# Fitting a minibinder to a bacterial toxin domain

The surface this binder covers includes a helical stretch with acidic side chains, a proline-containing loop, and neighbouring strands and loops rich in aromatic residues. It belongs to a polymorphic toxin type 46 domain-containing protein from Pseudomonadota. The binder is a 68-residue minibinder with four helices.

Target sequence: MAGATFAALGTGNIGKLDINFQQRLITERKGLATSFYQESGYSIEATADHLKGIDFKAPVDVVTLNPGTDLIQFQIPEAPMGNYFALPGTPGNTLGFYTSGRVATNYVTTSDVKALRSTAASTIDHWSMKSYDWKIDAPGGGMQFFTTSKSFRGN

Starting binder: MSLKEKLIHKMGVFVQKEKAANPALSARQLGERFIEANKKDKEYEELVKFVNKNLKLKGASILIQLFR

The two are predicted to dock like this:
Amino acid sequence: MAGATFAALGTGNIGKLDINFQQRLITERKGLATSFYQESGYSIEATADHLKGIDFKAPVDVVTLNPGTDLIQFQIPEAPMGNYFALPGTPGNTLGFYTSGRVATNYVTTSDVKALRSTAASTIDHWSMKSYDWKIDAPGGGMQFFTTSKSFRGN
Amino acid sequence: MSLKEKLIHKMGVFVQKEKAANPALSARQLGERFIEANKKDKEYEELVKFVNKNLKLKGASILIQLFR
């Protein structure tokens, strides 16, 4: 059935269909991300950890970044390049990580780079409030790119 | 930067270096390695206790969420 993308909405019960559609999208997005992390060499447990950093109510897809694409990474000084990048101008406090001590480092792709594109989930003191005195508030909502590609040059 | 922030920065640097060398590591494994590397360092005693409690209650996923 060509052009049947909206054919399932023939009922007056649109709200219920929307909920079921959203649940299907979330499941598909989780599957896509899971495959990408595991194909990138992440263990099942490590993959589950990284899935917690994605807002699955927002789109998740695999993109190819052309050579010469400008990216930034909020990088801890003296640490090696990590696997999470953002577009220039992305506020660091939207990427769901602890920003203190990080600096924005510019990178440019040197070949085609395959990346998982997603919206960062918030990381709020939820992880530590039950057990510890320390509170960490790391809002999400920013666009992030995950890749293990090494095809980057600095500056 | 407060003392708390300096200790968390040390943890962040450790985690980033370990992840670069060993990408398959889970947050639990990263937390366990941090504890082992710092268990005899009195200066970091409170940070080690924090990581250990995080591992026991929710796993160490906070390490991935906060320092990726």

Every structure and outcome here is a computed prediction, and none comes from an experiment. Each step applies a few mutations to the parent, meaning the best design so far. Mutations always belong to the binder, and target residues are identified as such.

## The C-terminal end

What happens with S61Y, Q65S and R68F together? S61 rests on target K52, Q65 hydrogen-bonds to the backbone of target D49 and G53, and R68 to target G53, R102 and Q144. Computed binding goes down, and the parent stays. The binder shifts: Y61 finds no steady partner, S65 only grazes the surface, and F68 keeps just the backbone bond to target R102. The lost polar contacts are a plausible cause.

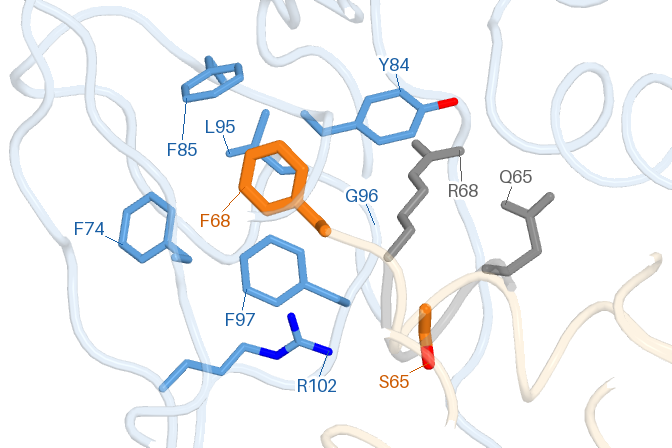
R68F and Q65S near target Y84, F97 and R102, with old side chains in gray, new ones in orange and target residues in blue. The close-ups each come from a single predicted structure, whose polar contacts are dashed; a bond that most other predictions lack is treated as absent in the text.

How does the starting design take L57E and Q65L? L57 has no steady target contact, while Q65 also leans on target K52 and T123. Predicted affinity is higher, and this becomes the parent. E57 makes no contact either, but L65 packs on target F97 and T123 and bonds through its backbone to target Y98 and R102. This new seating may matter more than leucine itself.

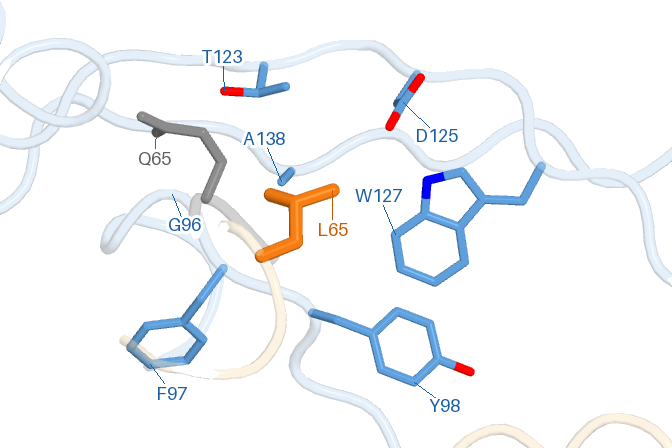
Q65L beside target F97, Y98 and T123.

## Helices 1 to 3 and their loops

What do K4Y and K58G do? K4 lies against target W134, and K58 brushes target D125 and H126. The result is expected to be a weaker binder and is dropped. Y4 still meets target W134, G58 grazes target K52, and binder F50 loses target M129. A flexible glycine might loosen helix 3, though either mutation could be responsible.

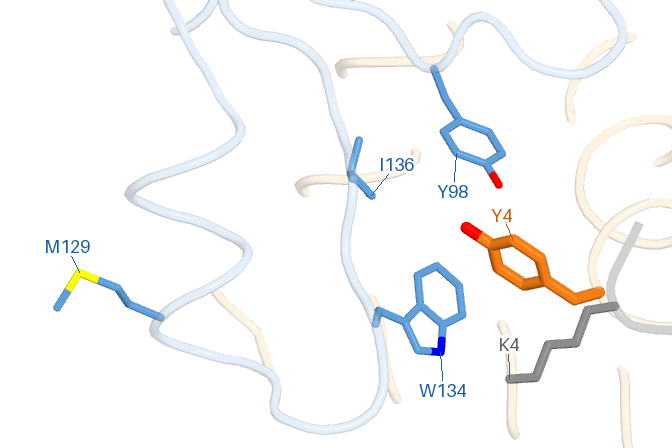
K4Y with target Y98, M129 and W134.

Do R28K and K53L make a difference? R28 forms a salt bridge with target E45, and K53 has no steady partner. Computed binding is about the same, so the parent is retained. Neither new residue holds on to the target, which suggests the salt bridge is dispensable in this setting.

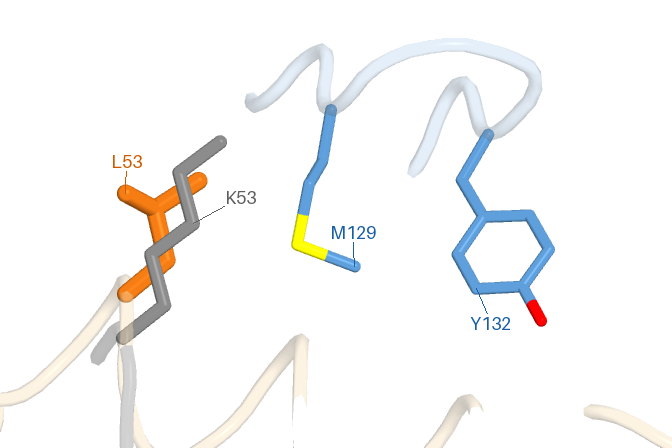
K53L near target M129 and Y132.

What about A27V with R28Y? The A27 backbone hydrogen-bonds to target D49, next to the bridge between R28 and target E45. Predicted affinity is lower, and the pair is discarded. Y28 has no steady contact, and V27 only skims target D49. Since the bridge was expendable in the previous step, the lost backbone bond or the added bulk seems the likelier problem.

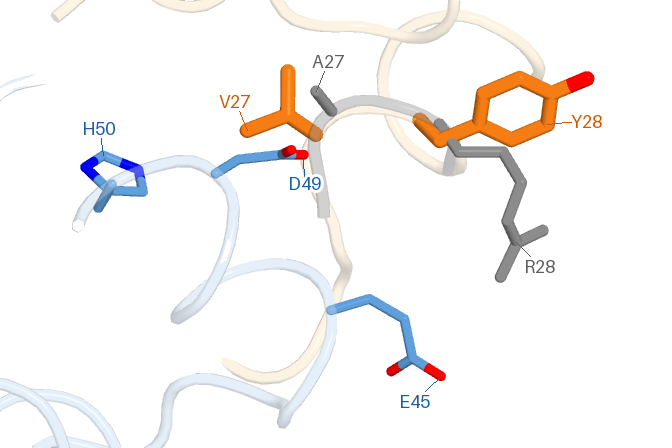
A27V and R28Y facing target E45, D49 and H50.

How does helix 3 respond to E46P and N54E? E46 just reaches target K130, and N54 just reaches target W127. Predicted affinity hardly moves, and the parent stands. P46 packs on target Y132, while E54 sits near the like charge of target D125, so a gain and a penalty may cancel.

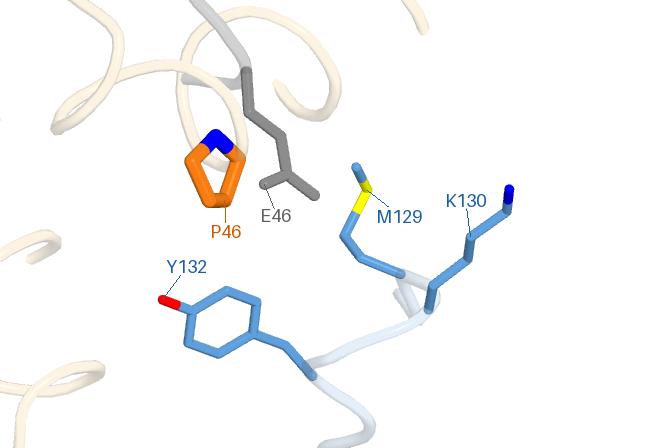
E46P with target M129, K130 and Y132.

What follows from K19W and P23L? K19 hydrogen-bonds to target H50, and P23 lightly touches target Y42. Computed binding falls, so neither is kept. W19 packs on target H50 and L23 on target Y42 and T148, but binder R68 leaves target F97. The extra packing may not repay the lost hydrogen bond and the proline's hold on the loop.

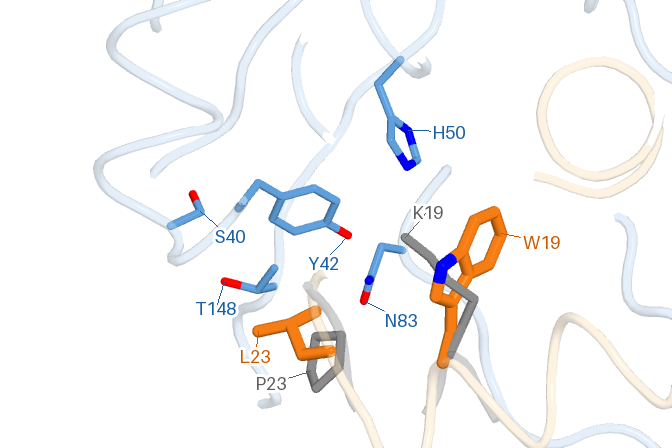
P23L and K19W near target Y42, H50 and T148.

And Q16F with E46V? Q16 sits on target A79, while E46 is at the fringe near target K130. This design is expected to be a stronger binder and takes over as parent. F16 spreads across target I76, A79, P80 and G82, and binder H9 gains a hydrogen bond to target E78. V46 only grazes target M129, so the likelier contributor is the ring covering a largely nonpolar loop.

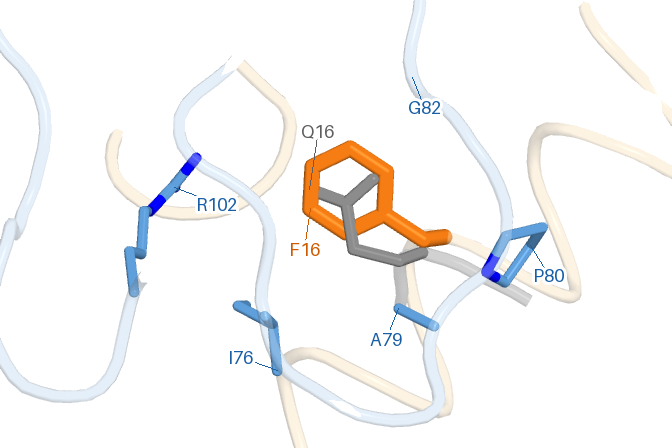
Q16F against target I76, A79, P80 and G82.

Where do K17P and F50I lead? K17 rests on target P80, and F50 on target W127 and M129. Predicted affinity drops, leaving the parent in place. P17 keeps its partner and I50 even adds target Y132 and W134, but binder F16 loses target I76. Proline may distort helix 1, and isoleucine may fit less snugly than a ring.

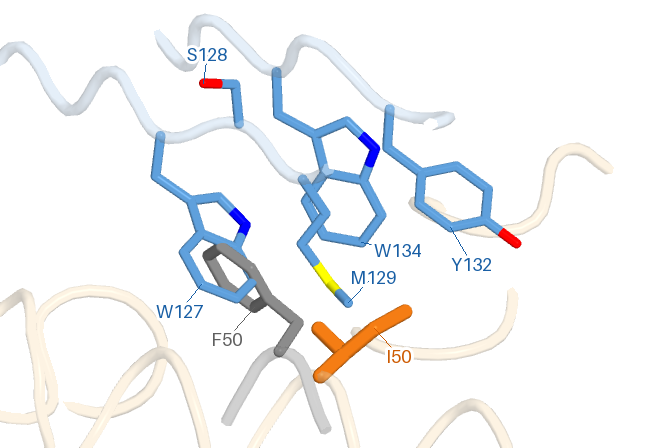
F50I among target W127, M129, Y132 and W134.

What is the effect of K4L, F16Q and L66F? K4 touches target W134, F16 covers the target loop from I76 to G82, and the L66 backbone bonds to target R102. Computed binding goes down sharply, and all are rejected. L4 and F66 both pack around target W134, while Q16 retains only target A79 and binder R68 loses its bond to target R102. Uncovering the loop probably accounts for part of the fall.

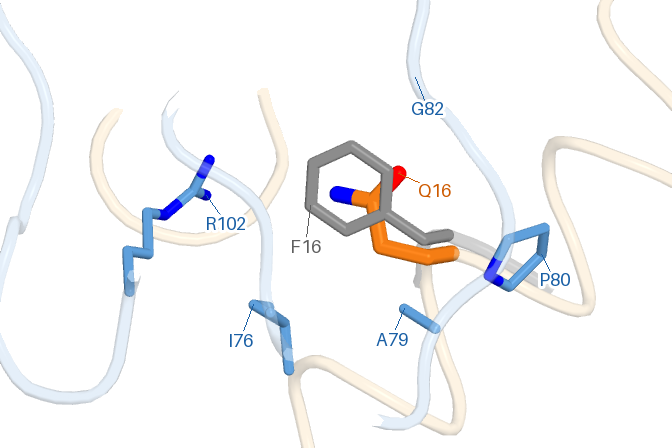
F16Q beside target I76, A79 and P80.

## Helix 4 and the surrounding contacts

How do I64M, L65Q and F67M fare? I64 packs on target D49, and F67 on target D49 and H50. L65 touches target T123 and I136, with a backbone bond to target Y98. Predicted affinity rises, making this the new parent. M64 adds target K52, and M67 keeps the ring's partners. Q65, the starting residue in a different seat, packs on target F97, T123 and W127 and hydrogen-bonds to target Y98 and R102. Flexible side chains may settle better here, though none can be credited alone.

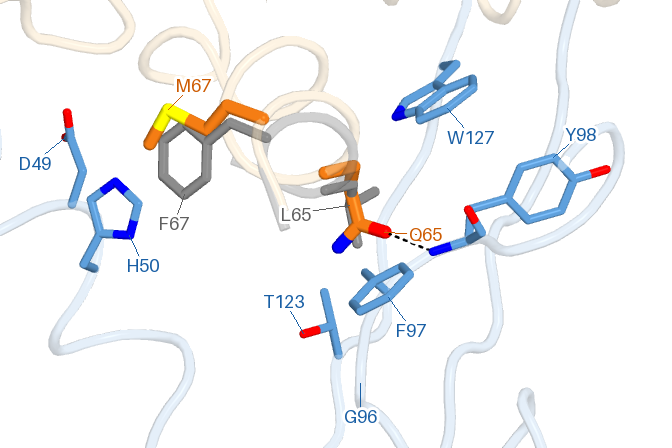
L65Q and F67M with target D49, H50, F97, Y98 and W127.

What comes of L66R and M67N? L66 brushes target I76 and R102, and M67 lies on target D49 and H50. The design is expected to be a much weaker binder and is set aside. R66 and N67 make only glancing contacts, and binder Q65 loses target W127. Putting polar groups at two hydrophobic positions may unseat the helix.

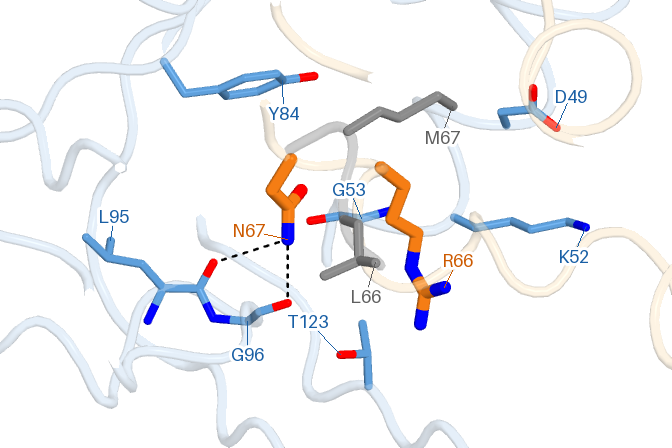
L66R and M67N near target D49, K52 and Y84, with the old binder laid onto the new pose.

What changes with S26D and S61N? S26 packs on target E45 and A46, and S61 hydrogen-bonds to target D125. Computed binding declines, so the parent remains. N61 touches target D125 without the hydrogen bond, D26 lies close to target D49, and binder R28 loses its salt bridge. Repulsion from this acidic patch is a reasonable suspect.

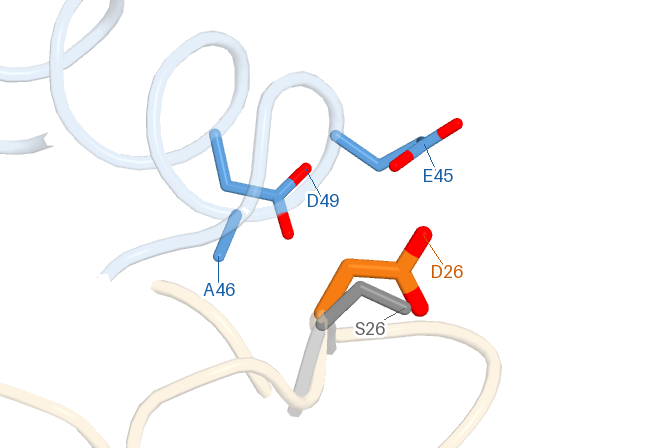
S26D next to target E45, A46 and D49.

How do I62F and R68T compare with the parent? I62 packs on target W127. R68 lies on target Y84 and F97 and hydrogen-bonds to target L95, G96 and R102. Predicted affinity is lower, and the pair goes no further. F62 keeps its partner, but T68 retains only target Y84 and R102, and binder S61 loses its bond to target D125. Threonine probably lacks the reach of arginine.

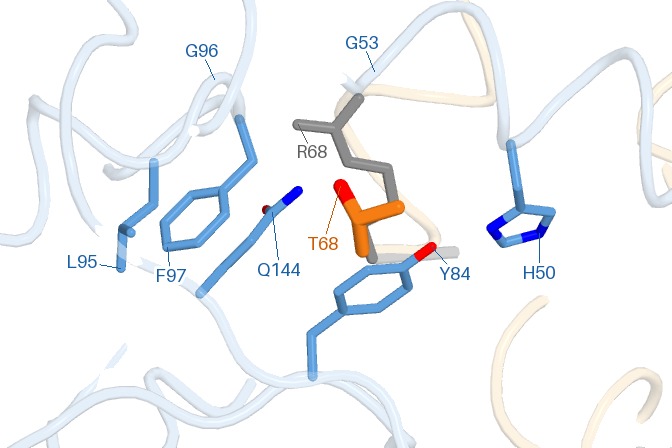
R68T with target Y84, L95, G96 and F97.

What happens under K4L and F50N? In this parent, K4 hydrogen-bonds to target Y98 and packs on target W134, while F50 spans target W127, S128, M129 and W134. Computed binding goes down, and neither carries forward. L4 finds hydrophobic partners but cannot make the hydrogen bond, and N50 touches only target S128. A small polar side chain seems a poor cover for this greasy patch.

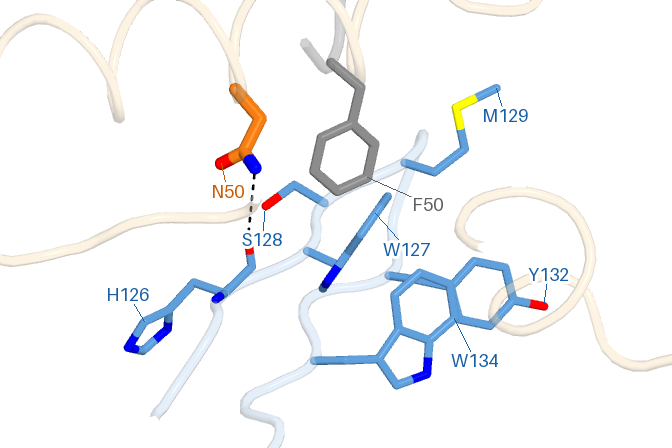
F50N facing target W127, S128, M129 and W134.

What of R28Q with M67F? R28 pairs with target E45, and M67 rests on target D49 and H50. Predicted affinity is far lower, so the parent holds. Q28 has no steady contact, F67 turns up against target I76, and binder M64 and Q65 lose target K52 and F97, respectively. Earlier parents carried F67, so the damage may reflect a rearrangement of helix 4 in this particular combination.

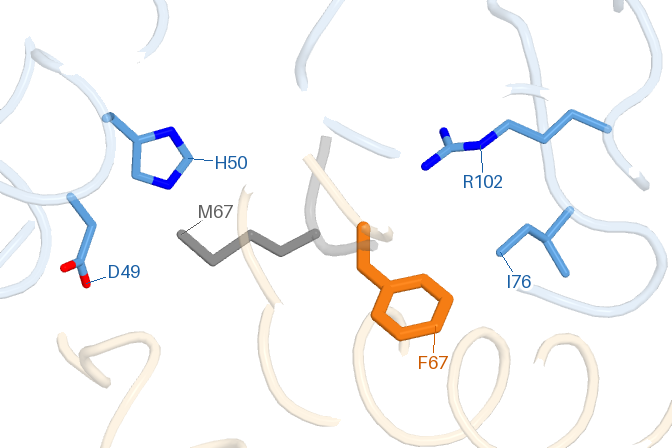
M67F with target D49, H50 and I76.

How much do L3A and M67A matter? L3 packs on target Y132 and W134, and M67 on target D49 and H50. Computed binding is essentially unchanged, and the parent is kept. A3 loses steady contact and A67 only grazes target H50, while binder A24 gains a backbone bond to target G41. Neither large side chain appears essential.

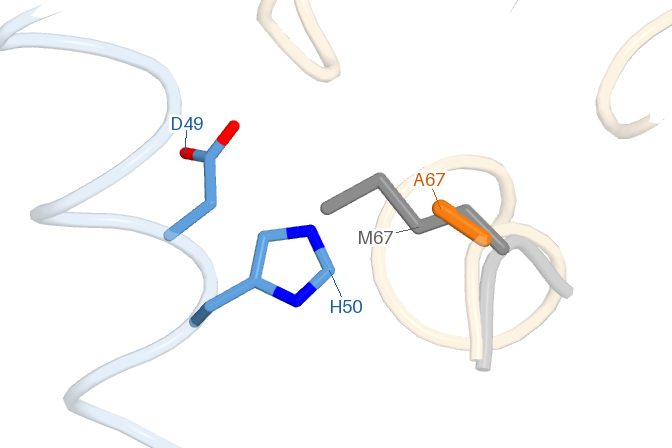
M67A near target D49 and H50.

How does S26D behave alongside I62W? S26 sits on target E45 and A46, and I62 on target W127. A weaker binder is expected, and the pair is left behind. D26 keeps the same neighbours and W62 adds target D125, but binder R28 again loses its salt bridge and S61 its hydrogen bond. Both an acid at 26 and a bulky ring at 62 may disturb nearby contacts.

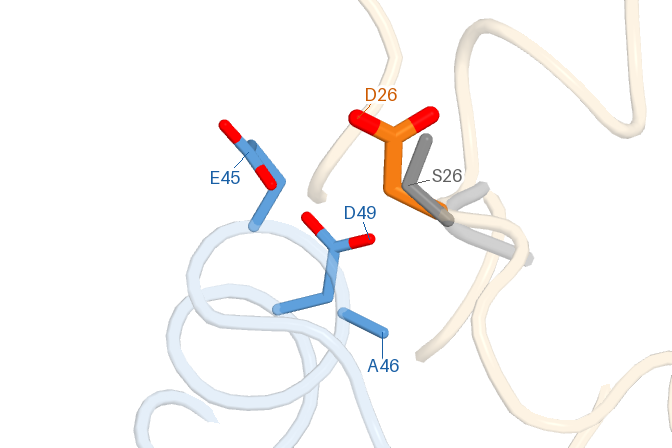
S26D beside target E45, A46 and D49.

What results from H9K, F16Q and L25M? H9 hydrogen-bonds to target P77 and E78, F16 covers the same loop, and L25 brushes target A46. Predicted affinity goes down, and the parent is unchanged. K9 has no steady partner, Q16 reaches only target A79 and P80, and M25 remains marginal. A looser grip on the loop is the likely reason.

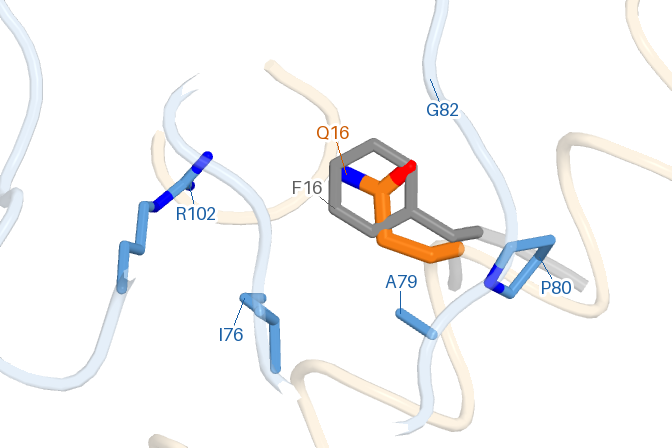
F16Q against target I76, A79, P80 and G82.

## The whole interface

The best design overall comes from the I64M, L65Q and F67M step. It differs from the start by Q16F, E46V, L57E, I64M and F67M. Its predicted affinity is far higher, and its interface is modelled with confidence.

Final binder: MSLKEKLIHKMGVFVFKEKAANPALSARQLGERFIEANKKDKEYEVLVKFVNKNLKEKGASILMQLMR

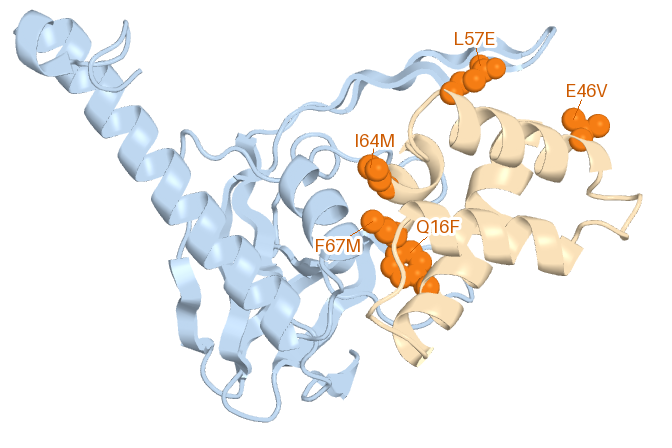
The final complex, with the target in pale blue, the binder in pale orange and side chains that differ from the start as orange spheres.

Because mutations came in groups, the lessons are inferences. The predictions favor phenylalanine at binder position 16, over the target's I76 to G82 loop, and at 50, over target W127 and M129. They favor polar side chains that can anchor: H9 at target E78, K4 at target Y98, S61 at target D125, and the long R68 reaching target L95 and G96. On helix 4, they favor glutamine or leucine at 65 against target F97 and T123, with I62, M64 and L66 around it. Positions 3 and 67 tolerate alanine.

The predictions argue against an acid at 26 near target E45 and D49, added bulk at 27 and 28, large aromatics at 61 and 62, proline at 17, and polar replacements at 16, 50 and 66. This surface appears to want rings on its nonpolar patches, with the hydrogen bonds around them left intact.